Mutations in a minibinder designed against YtxJ

The target is the bacillithiol system redox-active protein YtxJ from Planococcaceae, possibly a single domain of it: MKQLKTVDDWYDVLNEAEHRPLILFKFSATCVASASAYKEMNELKSDLPIYLIIVQNARDVSNAIEADLGVRHESPQVLIMNSGRAIWQATHYKIKAKAIDQAIEQYVQ

The starting design is a 92-residue minibinder: NKRRIRRIIRKIIEIVKKIRKILKKLKKKLKEKKKQGDSKKAKKLEEIIEKLWMADFQLLLRVHDLLEEMDDERDDILAELEEEDDDYYYDQ

The predicted pose of the binder on its target:
Amino acid sequence: MKQLKTVDDWYDVLNEAEHRPLILFKFSATCVASASAYKEMNELKSDLPIYLIIVQNARDVSNAIEADLGVRHESPQVLIMNSGRAIWQATHYKIKAKAIDQAIEQYVQ
Amino acid sequence: NKRRIRRIIRKIIEIVKKIRKILKKLKKKLKEKKKQGDSKKAKKLEEIIEKLWMADFQLLLRVHDLLEEMDDERDDILAELEEEDDDYYYDQ
Repeated sequence: MKQLKTVDDWYDVLNEAEHRPLILFKFSATCVASASAYKEMNELKSDLPIYLIIVQNARDVSNAIEADLGVRHESPQVLIMNSGRAIWQATHYKIKAKAIDQAIEQYVQ
Repeated sequence: NKRRIRRIIRKIIEIVKKIRKILKKLKKKLKEKKKQGDSKKAKKLEEIIEKLWMADFQLLLRVHDLLEEMDDERDDILAELEEEDDDYYYDQ
């Protein structure tokens, strides 16, 4: 998982998302639900790139993602991107490795 | 062994509460140093705050590891940790 720290990093990822699917994972470092989601993301067996946004250190990135994708910010939040758009999301304790695997199979291909 | 796990979780929660009190004070100081234009002290405070956030997060990961061995009190423990989280992103 690679961390996004700047809005420029986000625009590079947004450009990448036009050409291949990828996963965004936003979380808060002081949120216990984010810790649960982080453990689920480490169990995920996908080859898709996963990009991290830590809200405490990258609020401008989180705001840009919300504005650019038209998806309300939540924490923790997982977004599956395809063709430059968010095509699936899960938040809070709905972030489960199995649910993400199923979403990848259903929406990415 | 559940009693020992419960004691460890309580100690972790106490440490998390102390970290979050320190974070609250440092965030106030950071705002003051930014307002004063003291960018050197502000950067130093940001580094300390980040290290404390990371330590907080590692403790939360540990709580979830320990909760895998307990089914009771899980919701109460998680609720207490959520109550102590004053992350402002919901205010944004």

The site centres on the target's Ala29–Cys31 loop and the helical stretch from Val32 to Lys39, with Phe27, Gln56 and Asn57 nearby. The binder lays its second helix across this surface, with further contacts from its other two helices and its C-terminal tail. All structures and effects described here are predictions from a structural model, unverified by experiment. Each mutant is built from, and compared with, the best design so far, called the parent sequence.

Mutant 1. Phenylalanine 57 changes to leucine, and glutamine 92 to tryptophan. Phe57, in the second helix, rests against target Phe27, Ala29, Ser34, Ala35 and Tyr38, while Gln92, at the tail's end, has no lasting contact. The mutant is expected to be a much weaker binder and is discarded. The model cannot place it reliably on the target. Leucine probably fails to fill the space occupied by the aromatic ring, although the tryptophan may share responsibility.

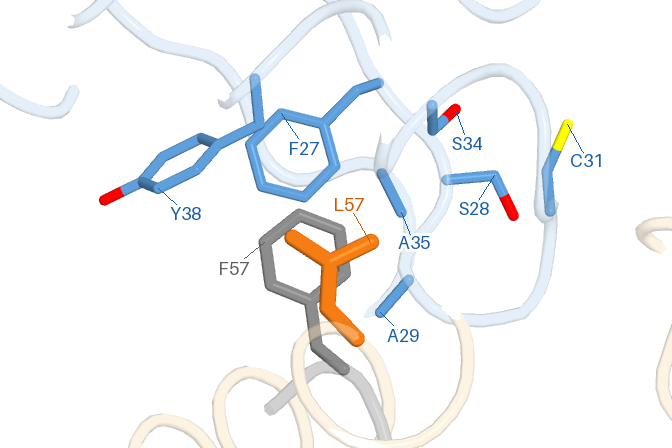
Phenylalanine 57 to leucine near target Phe27, Ala29, Ala35 and Tyr38, with the old side chain gray, the new one orange and target residues blue. Throughout, dashed lines are the polar contacts of just the one model drawn; the discussion ignores those that don't recur across predictions.

Mutant 2. The second helix takes two mutations, tryptophan 53 to tyrosine and histidine 64 to leucine. Trp53 lies against target Ala29, Gln56 and Asn57; His64 touches target Val32, Ala35, Ser36 and Lys39 and hydrogen-bonds to the Val32 backbone. The result is expected to be a stronger binder and becomes the parent sequence. Tyr53 meets target Ala29, Thr30 and Gln56, and Leu64 retains Ala35, Ser36 and Lys39. Binder Glu50 gains a salt bridge to target Lys5 and binder Met54 reaches target Ile54, while binder Asp85 leaves Thr30. The smaller ring may let the helix settle, or leucine may suit the nonpolar patch around Ala35.

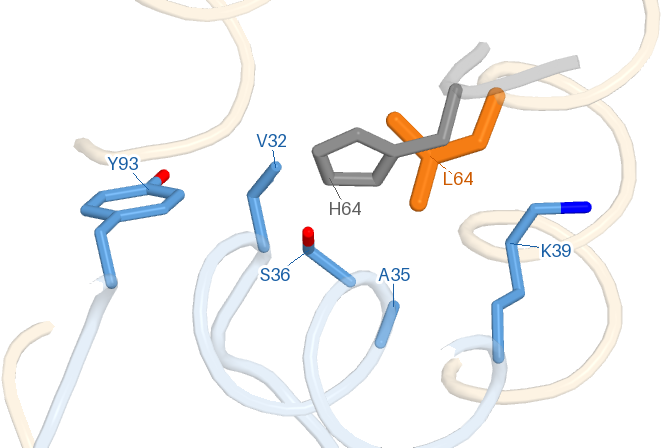
Histidine 64 to leucine, with target Val32, Ala35, Ser36 and Lys39.

Mutant 3. Glutamate 50 becomes glutamine, and tyrosine 88 becomes phenylalanine. Glu50 pairs with target Lys5 and touches Asn57; Tyr88, in the tail, leans on target His73. Predicted binding is essentially unchanged, and the parent sequence stays. Gln50 keeps Asn57 without the salt bridge, and Phe88 only grazes target Arg59. Neither lost contact appears essential.

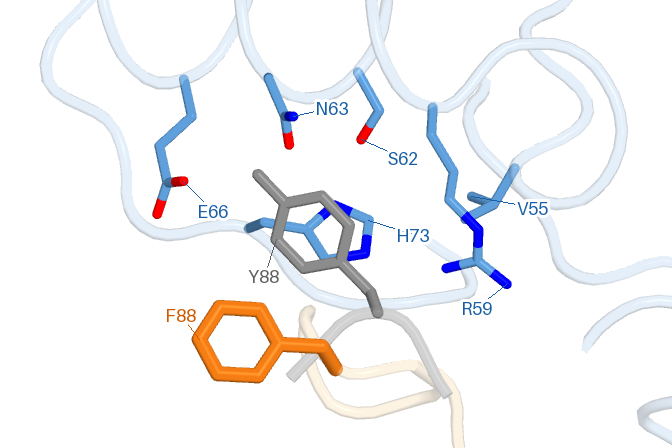
Tyrosine 88 to phenylalanine, with target Val55, Arg59 and His73.

Mutant 4. The mutations are aspartate 71 to proline, in the third helix, and glutamate 83 to tyrosine, in the tail. Neither original residue holds a contact with the target. This pair is expected to give a stronger binder, and both are carried forward. Tyr83 now lies against target Thr30, whereas Pro71 stays off the interface. A ring covering the threonine is a plausible explanation, but proline could also help by stiffening the binder.

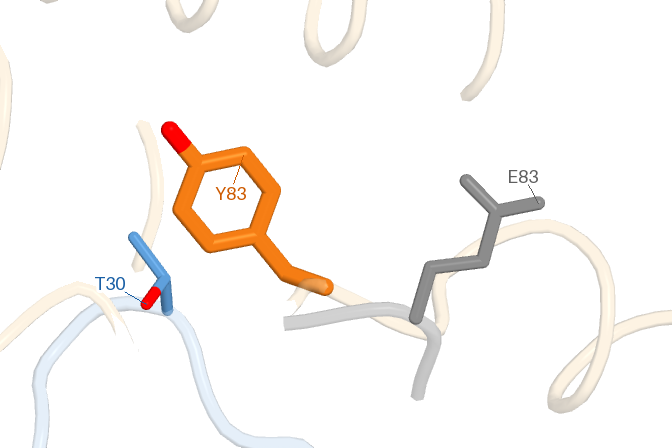
Glutamate 83 to tyrosine, beside target Thr30.

Mutant 5. Leucine 60 is changed to histidine, and tyrosine 89 to aspartate. Leu60, in the second helix, covers target Thr30, Cys31 and Val32; Tyr89, in the tail, has no stable partner. A much weaker binder is expected, so neither mutation is kept. No dependable bound structure emerges. The likelier cause is the polar histidine ring, placed where leucine shields a largely nonpolar surface.

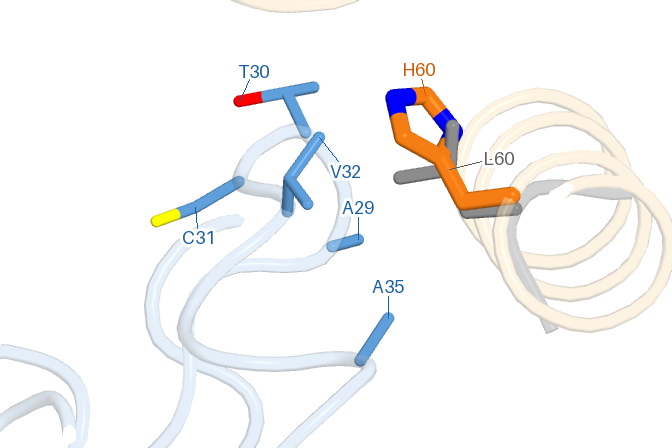
Leucine 60 to histidine, with target Thr30, Cys31 and Val32.

Mutant 6. Aspartate 75 to glutamate, in the third helix, accompanies tyrosine 89 to aspartate. Neither original side chain engages the target. The mutant is expected to bind about as well as the parent sequence, which is retained. Both new residues remain unengaged, although binder Tyr88 gains a hydrogen bond to target Ser62. Because Asp89 is tolerated here, His60 probably accounts for the loss in mutant 5.

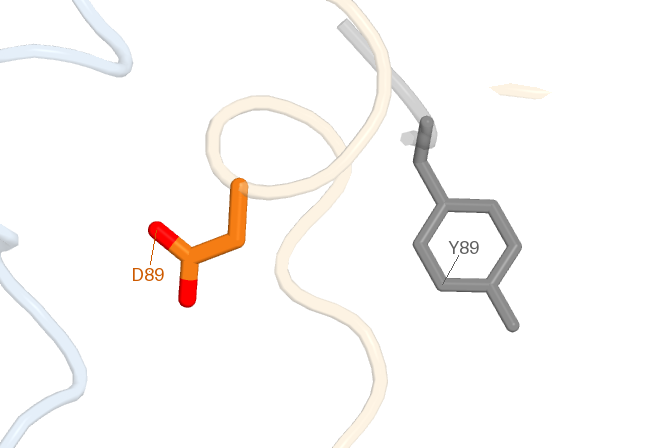
Tyrosine 89 to aspartate, with the old binder overlaid on the new pose and no target residue close enough to draw.

Mutant 7. Leucine 61 becomes lysine, and leucine 64 becomes isoleucine. These second-helix residues both touch target Ala35 and Lys39, with Leu61 also meeting Tyr38 and Leu64 meeting Ser36. The combination is expected to be a weaker binder and is dropped. Lys61 keeps only Tyr38, and Ile64 only Ala35. Lysine brings a positive charge near target Lys39, and isoleucine, branched close to its backbone, may not reach as leucine does; either could be costly.

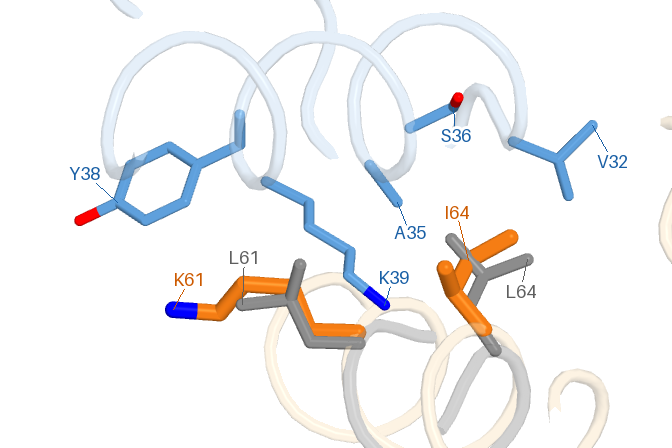
Leucine 61 to lysine and leucine 64 to isoleucine, with target Ala35, Ser36, Tyr38 and Lys39.

Mutant 8. In the tail, aspartate 87 changes to asparagine and tyrosine 90 to isoleucine. Asp87 forms a salt bridge with target Arg59, while Tyr90 has no regular contact. Little change in binding is expected, and the parent sequence stands. Neither new residue settles on the target, which suggests that this salt bridge contributes little here.

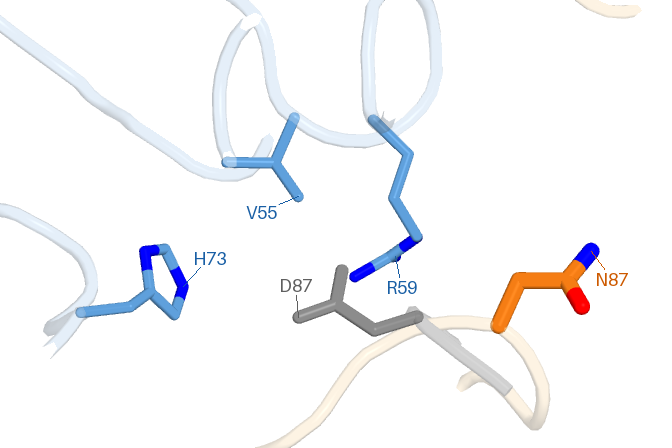
Aspartate 87 to asparagine, with target Val55, Arg59 and His73.

Mutant 9. Arginine 20 to histidine is combined with tyrosine 90 to glutamine. Arg20 reaches from the first helix to hydrogen-bond with the backbone of target Thr30; Tyr90 is unengaged. The mutant is expected to be a weaker binder and is set aside. His20 touches Thr30 without the hydrogen bond, and Gln90 just brushes target Arg59. Binder Met54 loses target Ile54, while binder Leu64 picks up Val32. Histidine may be too short to stand in for arginine, though its effect is not isolated.

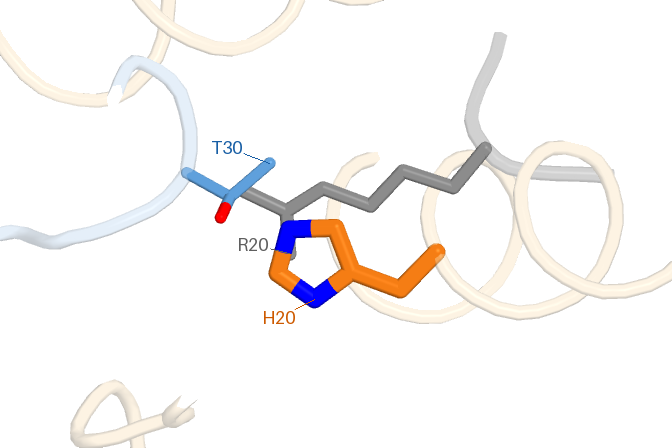
Arginine 20 to histidine, beside target Thr30.

Mutant 10. Tyrosine 53 becomes isoleucine, and tyrosine 83 becomes glutamine. Both rings touch target Thr30, and Tyr53 also meets Ala29 and Gln56. The expectation is a much weaker binder, and both tyrosines stay. Ile53 keeps the same partners, but Gln83 loses contact and the binder shifts. Its Glu50 and Met54 leave target Lys5 and Ile54, while its Leu81 and Glu82 move onto Val32. The two rings may together hold the binder in register around Thr30.

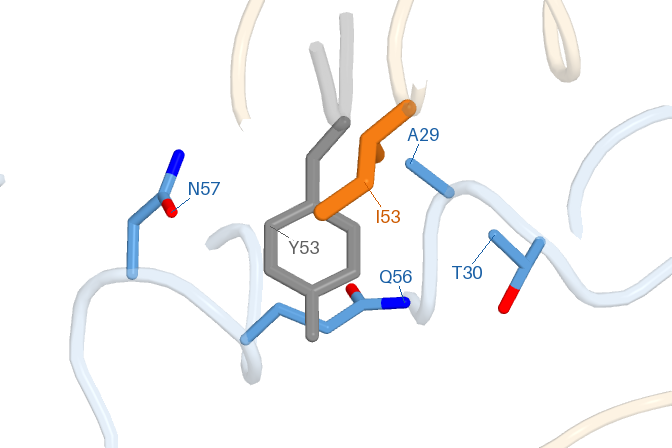
Tyrosine 53 to isoleucine, with target Ala29, Thr30, Gln56 and Asn57.

Mutant 11. The tail receives tyrosine 90 to isoleucine and aspartate 91 to asparagine. Tyr90 has no lasting contact, and Asp91 only skims target Arg59. This mutant is expected to be a stronger binder and becomes the parent sequence. Ile90 rests on target Val55 and Gln56, while Asn91 is free. Binder Tyr89 now lies against target Val55 and Arg59 and hydrogen-bonds to Ser62, so the tail appears to gain a foothold. Ile90 made no such contacts in mutant 8, suggesting that it depends on Asn91, on retaining Asp87, or on both.

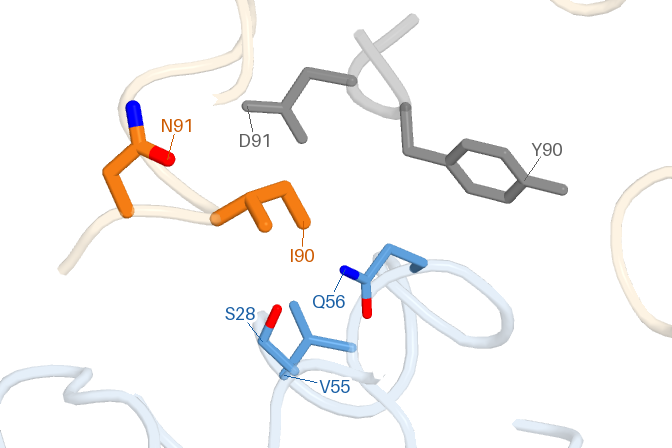
Tyrosine 90 to isoleucine and aspartate 91 to asparagine near target Val55 and Gln56, with the old binder overlaid on the new pose.

Mutant 12. Leucine 64 changes to valine, and glutamine 92 to histidine. Leu64 spans target Ala35, Ser36 and Lys39. Gln92 now touches target His73 and hydrogen-bonds through its backbone to target His92. A weaker binder is expected, leaving the parent sequence in place. Val64 reaches only Lys39, and the binder's new histidine instead makes a backbone hydrogen bond with target Ser75. As in mutant 7, a β-branched residue at 64 covers less of the target helix, which may explain part of the loss.

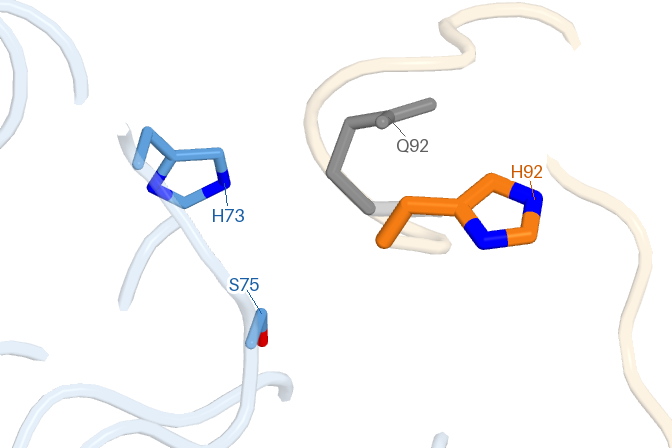
Glutamine 92 to histidine, with target His73 and Ser75.

Mutant 13. The mutations are tyrosine 89 to aspartate and glutamine 92 to asparagine. Tyr89 touches target Val55, Arg59, Ser62 and His73, with hydrogen bonds to Ser62, Asn63 and His73; Gln92 contacts target His73 and His92. The mutant is expected to be a weaker binder and is not kept. Both new residues disengage, and binder Asp87 loses its salt bridge, although binder Asp85 gains a hydrogen bond to target Gln56. Asp89 was tolerated in mutant 6, so the tyrosine probably matters only once the tail is docked.

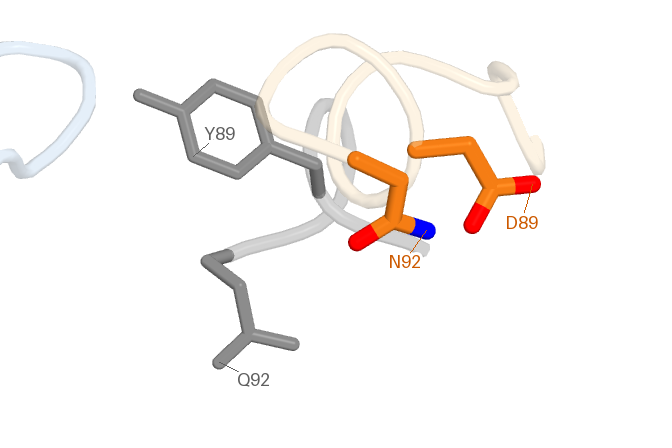
Tyrosine 89 to aspartate and glutamine 92 to asparagine, with the old binder overlaid on the new pose and no target residue within drawing range.

Mutant 14. Aspartate 56 becomes methionine, and leucine 78 becomes valine. Asp56, in the second helix, touches target Thr30, and Leu78, in the third, touches target Val32. Together they are expected to make a much weaker binder, and both are discarded. Each new residue keeps its partner, but binder Leu60 loses Cys31 and Val32, binder Leu64 and Leu81 move onto Val32, and binder Tyr89 leaves Val55. The altered side-chain sizes may unseat Leu60.

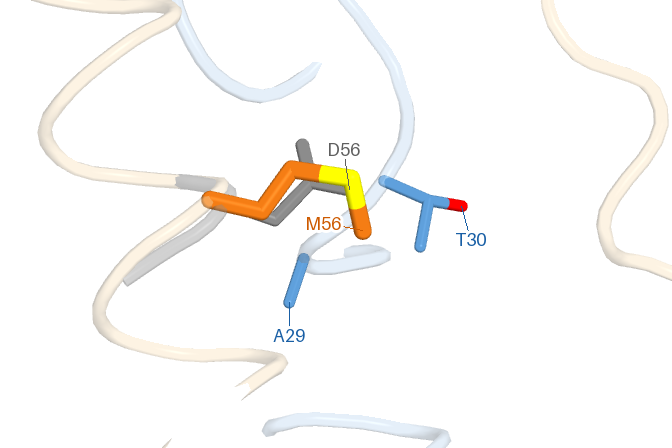
Aspartate 56 to methionine, with target Ala29 and Thr30.

Mutant 15. Arginine 20 to tyrosine is paired with isoleucine 90 to methionine. Arg20 hydrogen-bonds to the backbone of target Thr30, and Ile90 sits on target Val55 and Gln56. The mutant is expected to be a much weaker binder, so the parent sequence remains. Tyr20 preserves the hydrogen bond and presses on Thr30, but Met90 disengages. Binder Tyr83, Leu60 and Tyr89 lose contacts with target Thr30, Val32 and Ser62, respectively, as other residues gather on Val32. A ring at 20 may disturb the neighbouring packing, so the hydrogen bond alone seems insufficient, though Met90 may also contribute.

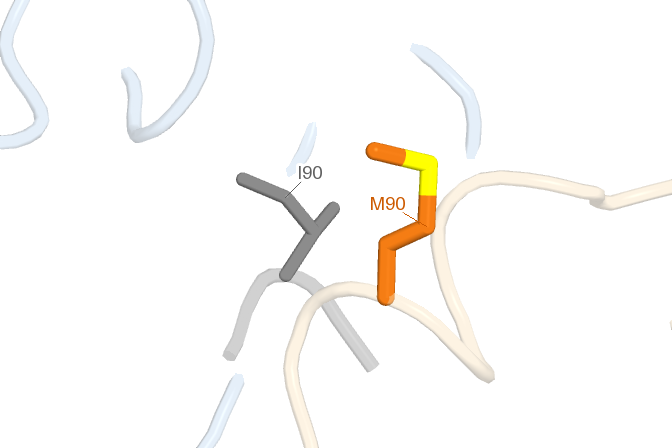
Isoleucine 90 to methionine, with the old binder overlaid on the new pose and no target residue near enough to show.

Mutant 16. In the tail, glutamate 82 changes to arginine and aspartate 87 to glutamate. Glu82 grazes target Val32, and Asp87 pairs with target Arg59. The result is expected to be a weaker binder and is dropped. Neither new residue holds a contact. Binder Tyr88 moves onto target Val55 and Arg59, while Tyr89 loses Arg59 and Ser62. This rearrangement may cost more than the missing salt bridge, which was dispensable in mutant 8.

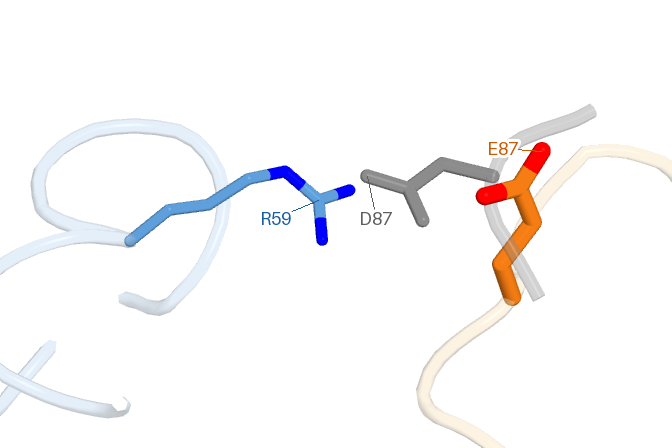
Aspartate 87 to glutamate, beside target Arg59.

Mutant 17. Aspartate 87 becomes proline, and isoleucine 90 becomes glutamate. Asp87 pairs with target Arg59, and Ile90 touches target Val55 and Gln56. Binding is expected to stay about the same, and the parent sequence is kept. Pro87 takes over Val55 and Gln56 and touches Arg59, to which the Glu90 backbone hydrogen-bonds. Binder Asp86 gains hydrogen bonds to target His73 and Ser75, while binder Tyr89 loses Val55, Arg59 and Ser62. The new arrangement apparently compensates for the old.

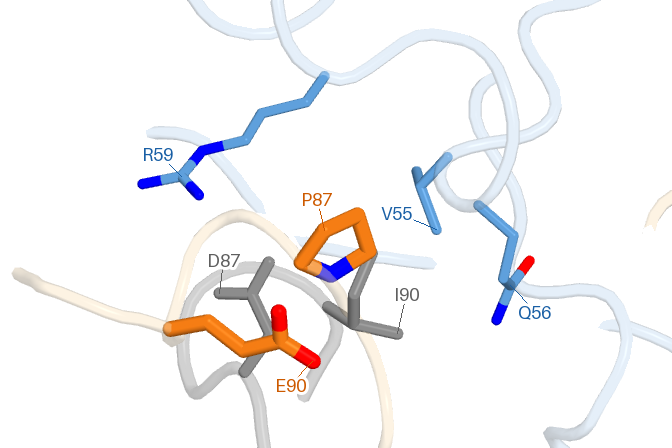
Aspartate 87 to proline and isoleucine 90 to glutamate near target Val55, Gln56 and Arg59, with the old binder overlaid on the new pose.

The best design is mutant 11, which carries Tyr53, Leu64, Pro71, Tyr83, Ile90 and Asn91. Its interface is confidently modelled, and it is expected to be a much stronger binder than the starting design: NKRRIRRIIRKIIEIVKKIRKILKKLKKKLKEKKKQGDSKKAKKLEEIIEKLYMADFQLLLRVLDLLEEMPDERDDILAELEYEDDDYYINQ

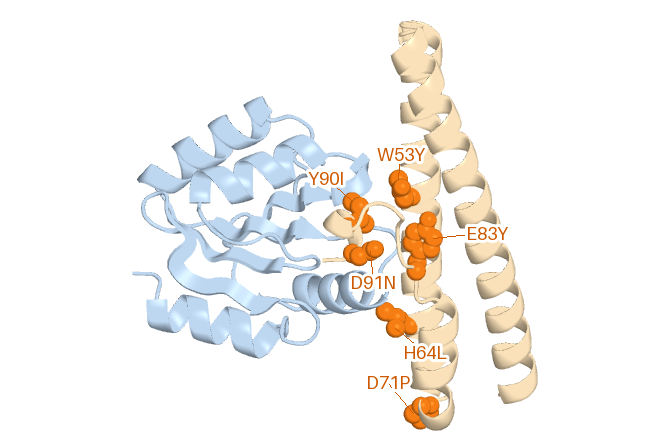
The final complex, with the target pale blue, the binder pale orange and side chains that differ from the start as orange spheres.

The predictions favor a second helix with a nonpolar face: phenylalanine at 57 against target Phe27 and Tyr38, leucine at 60 over Cys31 and Val32, and leucines at 61 and 64 along Ala35 and Lys39. They favor surrounding target Thr30 with binder Arg20, Tyr53, Asp56 and Tyr83, with binder Leu78 on Val32. Binder Asp65 and Glu68 pair with target Lys39, though neither is tested, and the salt bridges from binder Glu50 and Asp87 appear replaceable. The tail does best with a foothold around target Val55, Arg59 and His73, supplied here by binder Tyr89, Ile90 and Gln92, although another arrangement serves about equally.

The predictions disfavor a smaller side chain at 57, polar or charged ones at 60 and 61, β-branched ones at 53, 64 and 78, methionine at 56, and rings at 20. Because every mutant carries two mutations, these single-position preferences remain inferences.